Variants of a 77-residue minibinder against a KEOPS complex component

The target is a KEOPS complex component from Methanosarcinales, possibly one domain of the full protein: MLTEENIIQVICGDASITSTEDFIHRIKQISEKHGITIQAIDADFLAGRKHAIFAAEKAIRAFKKGENIAKNLEMETLLYIAGTRQIEKALQFGIKRGKNKIALIAINPQTRKTDVIKELRELISEDPRAIDYTNSKKEKITQTFNITHQEIEAAGEEKIPDLVLERVALTDLTK
The binder that serves as the first template, the best design so far at any point, is: MSVKELFKEFSKAYSKVFPKYREGLKYILENYDDEEIKELMLALASAGETRGKLEKSEDRKELRKAIRKVRKKFLGE

Predicted starting complex, target first:
């Protein structure tokens, strides 16, 4: 059950995923062991740590208020990360087979420390920069979030992460 | 000026440019606390001053003024 102060932790890095089903199953085992929510995301869709944390905070609020459209918090988190209310679109942000950069978002409703980060580090080769927005992500992010050429010209390319953040915020305005 | 008072001004300007969000903005004013409203305003303001699809020049100017006010209050800009 979510509390008034939930701890959000993000780790990211390289993962070699032979089976997405097995990887998700392992994550679910860790989630159940620690009583926390864990979502795994293809880091190519992430426009920075702020993008992930902002989305997770909105998902937590939606659950606490009964405004969630997904049955579980990990899926609600993915919906906010994707800036969409369409589950099928949000699923495209999930991990995929092969060598990938991913992010793991842990939402802990308890204030006490756990060993969850230690266990999550066993699943990836940690690279804190994998979540960062870089120019190599521009095409995928701008296409995925429907960020127009005109918006980029008006705001500047360095503001693309801010435009993503706006897209996440707009999800709340369509309720 | 309070967060909610600022949000009312911001929402008025924002909904003139983007009418489809008018009801959503009202819902947020009525149901979100001050910290949630602040973070939402900053996210909406962070897209910069121009969104390319503004219908009227005067509405765009009003939105830019509202954005600058939000950024000045919370970011010191």
Structures and outcomes here are all computed: a structure prediction model's interface score, not a laboratory assay, decides how each variant compares.

The first variant carries two substitutions, T50V and R71K. T50 sits in the loop after helix 3 and packs on the target's A154, while R71, on helix 4, lies near the target's K159, a pairing of like charges. By the score the variant is level with the template, which therefore stays as it is. In the model V50 packs on the target's E151 and A155, and K71 makes no steady contact. Valine is close to threonine in size, so the loop probably fills much the same space, and exchanging one positive side chain for another changes little.

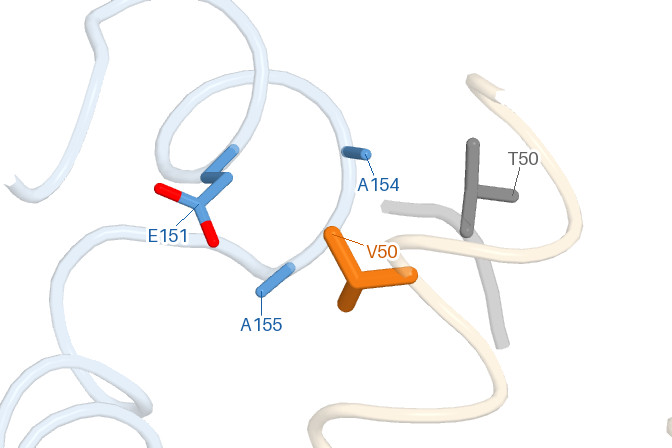
T50V in close-up, with the old side chain gray, the new one orange and the target's E151, A154 and A155 blue. Only one of the repeated predictions is pictured each time, with dashes for its possible hydrogen bonds; the text follows the consensus of the predictions, so the two can differ.

Next come E39D and L54I together. E39, on helix 3, is close to the target's E57, where two negative charges face each other; L54, in the loop before helix 4, has no steady contact with the target. This variant is superior by the score and becomes the template. D39 still sits near E57, whereas I54 now packs on the target's Q150, E151 and A154. The added contact at 54 may contribute, but the two substitutions are not separated, so neither can be given the credit.

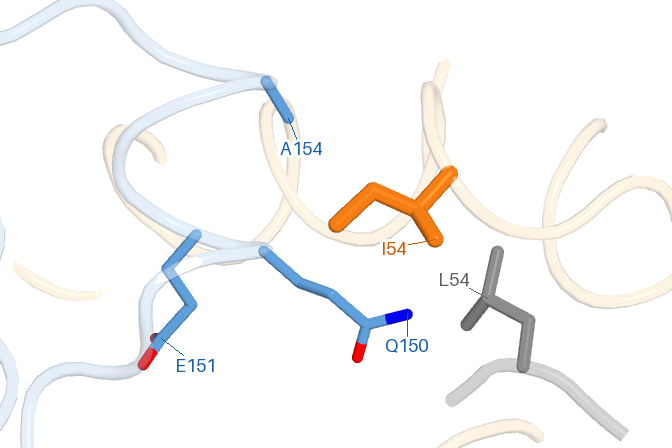
L54I beside the target's Q150, E151 and A154, with the old binder laid onto the new pose.

L40P alters the middle of helix 3, where L40 packs on the target's A169. The variant is far inferior by the score, and the template stands. The model no longer places P40 with confidence, so its contacts cannot be read. Proline lacks the backbone hydrogen that a helix normally uses for bonding, so the likely cause is damage to the helix itself rather than the loss of one side chain.

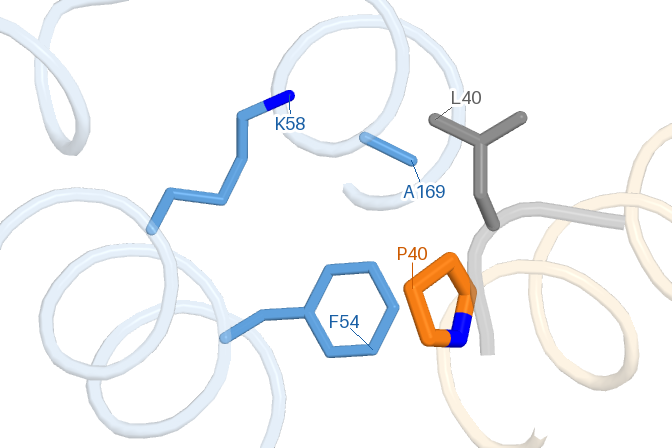
L40P in close-up, with the target's F54, K58 and A169.

A47S adds a single hydroxyl group in the loop after helix 3. A47 packs on the target's L163 and E166. With serine there, the variant is far inferior by the score and is not kept. S47 gains a hydrogen bond to E166 and still packs on it, but contact with L163 is gone, and T50 no longer packs on A154. A polar group probably suits the space beside L163 poorly, and the new hydrogen bond does not make up for it.

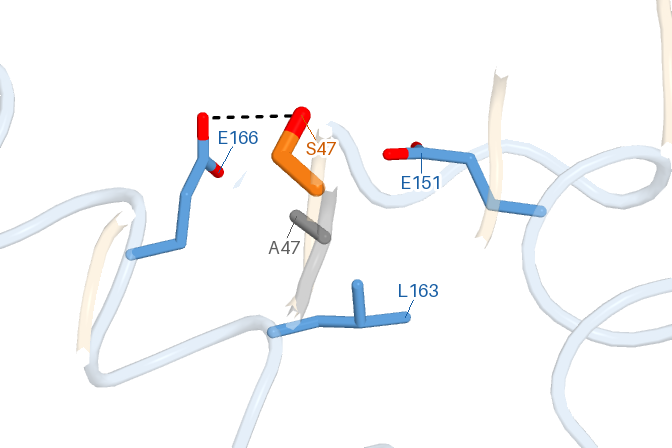
A47S in close-up, with the target's L163, E166 and E151.

Another pair, S11G and G24D, changes helices 1 and 2. S11 has no steady contact with the target, and G24 only grazes the target's L173. The pair is far inferior by the score, so the template is unchanged. Neither new residue is placed confidently. Glycine tends to loosen a helix, and aspartate brings a charge close to a greasy leucine; either could be responsible, and the pair does not show which.

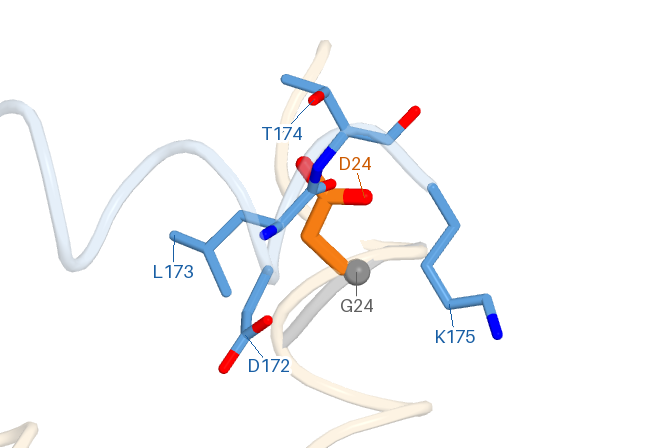
G24D laid onto the earlier design's pose, near the target's D172, L173, T174 and K175.

D39Y returns to helix 3 at the position facing the target's E57. The residue being replaced is now aspartate, whose charge matches that of E57. The tyrosine variant is far inferior by the score, and D39 remains. No reliable pose emerges for Y39. Removing a like-charge pairing might look helpful on paper, but tyrosine is much larger than aspartate, and its bulk is the probable problem.

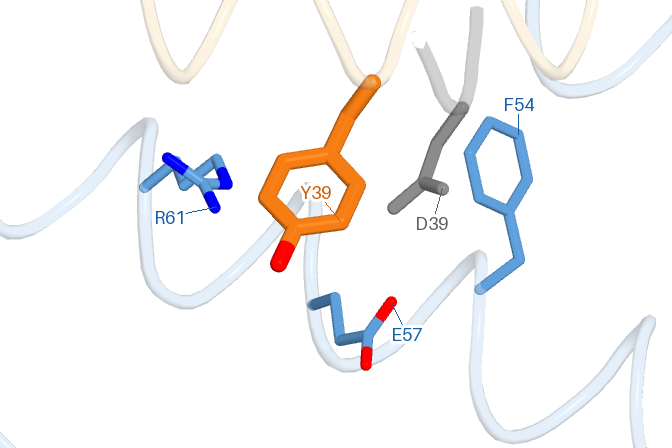
D39Y in close-up, with the target's F54, E57 and R61.

L40A and L44M change two leucines on the same face of helix 3. L40 packs on the target's A169, and L44 packs on L170 and L173. The double variant is far inferior by the score and is set aside. The model is unsure where both new side chains go. Alanine gives up much of leucine's greasy volume, which may weaken the packing, though methionine was introduced at the same time and its share is unknown.

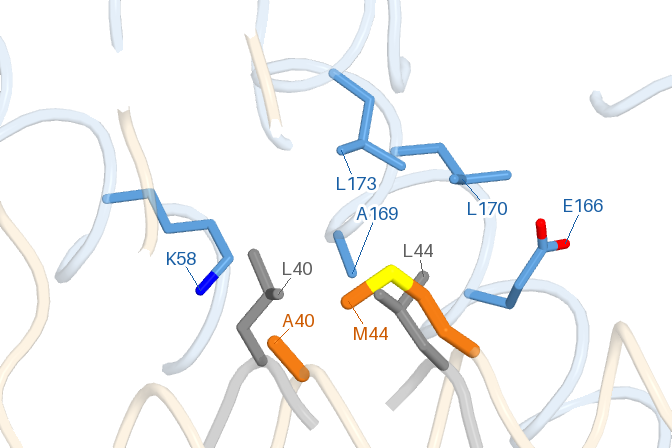
L40A and L44M in close-up, with the target's K58, E166, A169, L170 and L173.

L25F enlarges a greasy side chain on helix 2, where L25 packs on the target's L173. This variant is inferior by the score, and the template keeps leucine. F25 packs on the same L173, so the listed contacts do not explain the drop. The wider aromatic ring may simply fit less well in the space that leucine occupies.

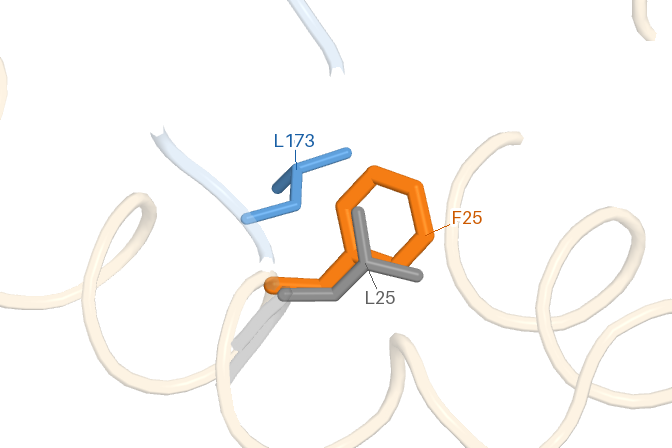
L25F in close-up, with the target's L173.

L40I keeps the size and greasiness of the side chain at position 40 and changes only its branching. L40 again starts from packing on the target's A169. The variant is superior by the score, and I40 is carried forward. I40 itself makes only light contact with the target's K58, A169, D172 and L173. Nearby, I28 now packs on D172, and Y32 packs on K65 and D172. The gain may therefore come from a better arrangement of the neighbors, which is an inference, more than from stronger packing by I40.

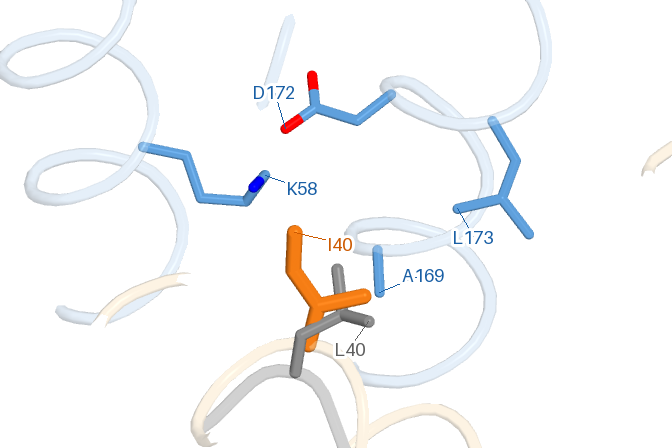
L40I in close-up, with the target's K58, A169, D172 and L173.

Y14V shortens a side chain on helix 1. Y14 lightly touches the target's E166, L170 and L173. The result is far inferior by the score, and tyrosine stays. V14 has no steady contact with the target. Elsewhere the interface shifts: E36 forms a salt bridge with R61, the backbone of N31 hydrogen-bonds to R61 and Y32 packs on it, while the contacts of I28 with D172 and of Y32 with K65 and D172 disappear. Valine is probably too small to reach where the tyrosine does.

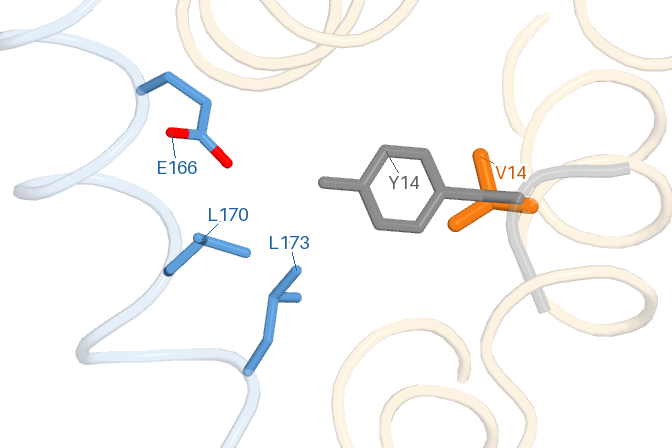
Y14V in close-up, with the target's E166, L170 and L173.

I28V trims one carbon from a helix 2 side chain that packs on the target's D172 and L173. By the score this variant matches the template, which is retained. V28 makes only light contact with L173, and Y32 moves from K65 and D172 to R61. Y14, meanwhile, packs on L170, and the backbone of N31 hydrogen-bonds to R61. These gains may offset the losses, since both side chains are greasy and similar in size.

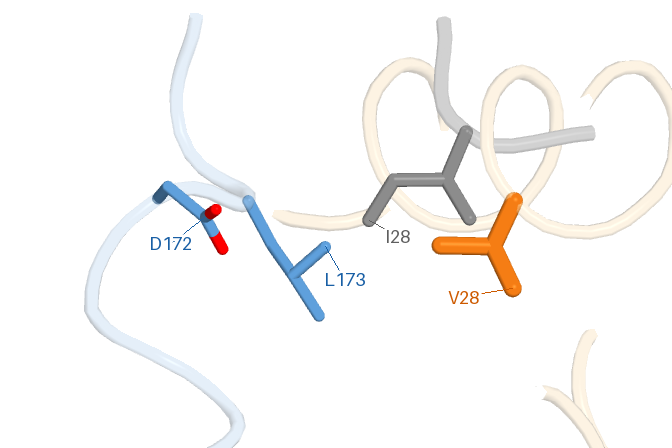
I28V in close-up, with the target's D172 and L173.

Y27K and S46T are introduced together. Y27, on helix 2, packs on the target's E67 and hydrogen-bonds to it; S46, near the end of helix 3, packs on D162. The pair is far inferior by the score, and the template does not change. T46 still packs on D162, but K27 leaves E67 and only brushes K175. That puts two positive charges near each other and gives up the tyrosine's contacts, a plausible cause, although the pair cannot prove it.

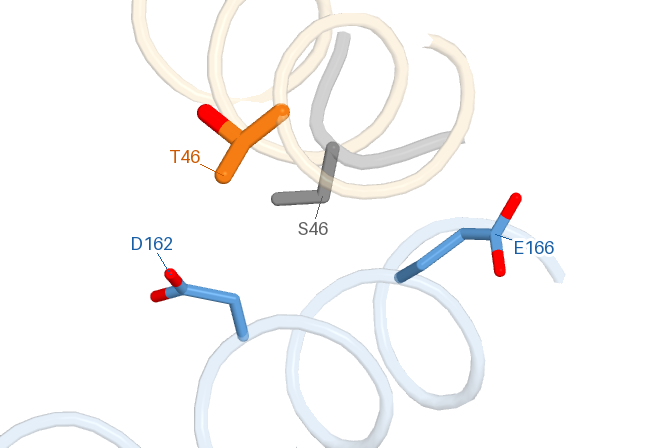
S46T in close-up, with the target's D162 and E166.

E49D shortens an acidic side chain in the loop after helix 3. E49 has no steady contact with the target. The variant is superior by the score, and D49 joins the template. D49 makes no steady contact either, so the interface offers no explanation. An effect on the loop's own shape is possible, but nothing here demonstrates it.

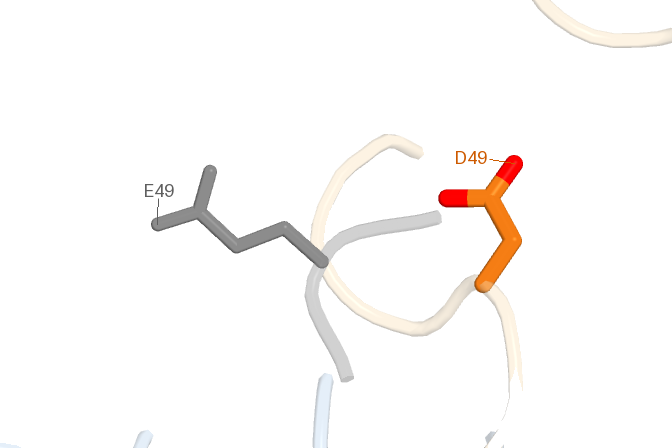
E49D with the old binder laid onto the new pose, where no target residue is close enough to be drawn.

T50I comes with D59E. T50 packs on the target's E151, A154 and A155, and D59, on helix 4, touches nothing on the target. This pair is inferior by the score, and the template holds. I50 keeps E151 and A155 and adds L163, but loses A154, and R51 stops packing on E151. Isoleucine's extra bulk may disturb the loop; D59E has no contacts through which to judge it.

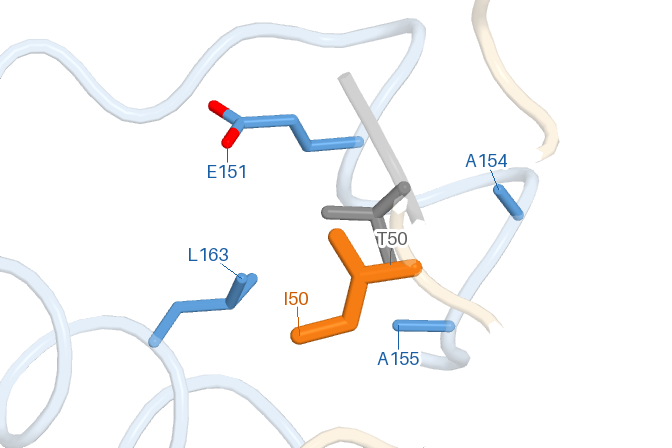
T50I in close-up, with the target's E151, A154, A155 and L163.

L44I and R51I change helix 3 and the loop after it. L44 packs on the target's L170 and L173. R51 packs on E151 and forms a salt bridge with E166, though it also lies near the like-charged R167. Together the substitutions are inferior by the score and are not adopted. I44 keeps only L170, and I51 has no steady contact. The salt bridge between E36 and K58 is lost too, despite new contacts from Y14, Y32 and the backbone of S46. Losing arginine's positive charge beside two acidic residues is a likely contributor, but the effect of L44I is not separated from it.

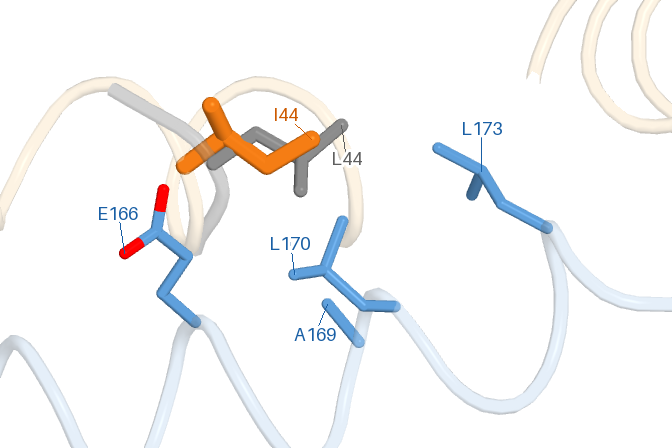
L44I in close-up, with the target's E166, A169, L170 and L173.

The best design overall is the template carrying E39D, L54I, L40I and E49D, and it is far superior to the starting binder by the score: MSVKELFKEFSKAYSKVFPKYREGLKYILENYDDEEIKDIMLALASAGDTRGKIEKSEDRKELRKAIRKVRKKFLGE

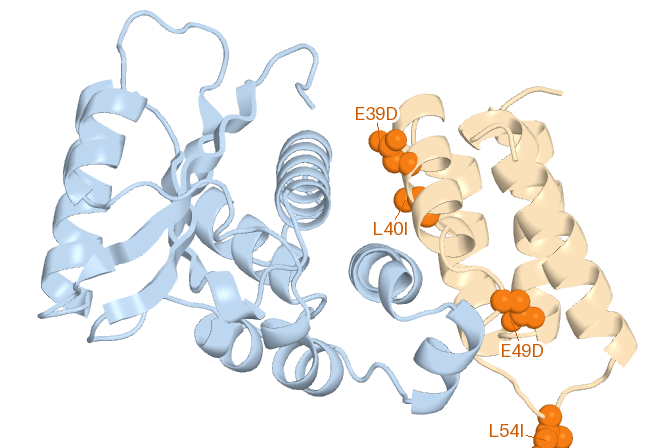
The whole complex, target pale blue and binder pale orange, with the side chains that differ from the start, D39, I40, D49 and I54, as orange spheres.

What the predictions favor is a greasy core flanked by matched charges. The target's L170 and L173 call for fitted, nonpolar side chains: leucine at 25 scores above phenylalanine, and isoleucine or valine serves at 28. Leucine at 44 is the safer choice, though both alternatives were tried only in pairs. Position 40 favors isoleucine over leucine, and proline should be avoided there. Tyrosine is worth keeping at 14, and probably at 27, where it meets E67.

Around the target's E151, L163 and E166, the loop favors a small, nonpolar alanine at 47 and, more tentatively, arginine at 51. Threonine at 50 is a sound choice; valine looks tolerable, while isoleucine is doubtful, each having been tested alongside another change. On helix 3, E35, E36 and D39 form predicted salt bridges with the target's basic K58, K65 and R61, so acidic side chains suit this edge, and a bulky tyrosine at 39 does not. Finally, D49 shows that a substitution can improve the score without touching the target, so contacts alone are an incomplete guide.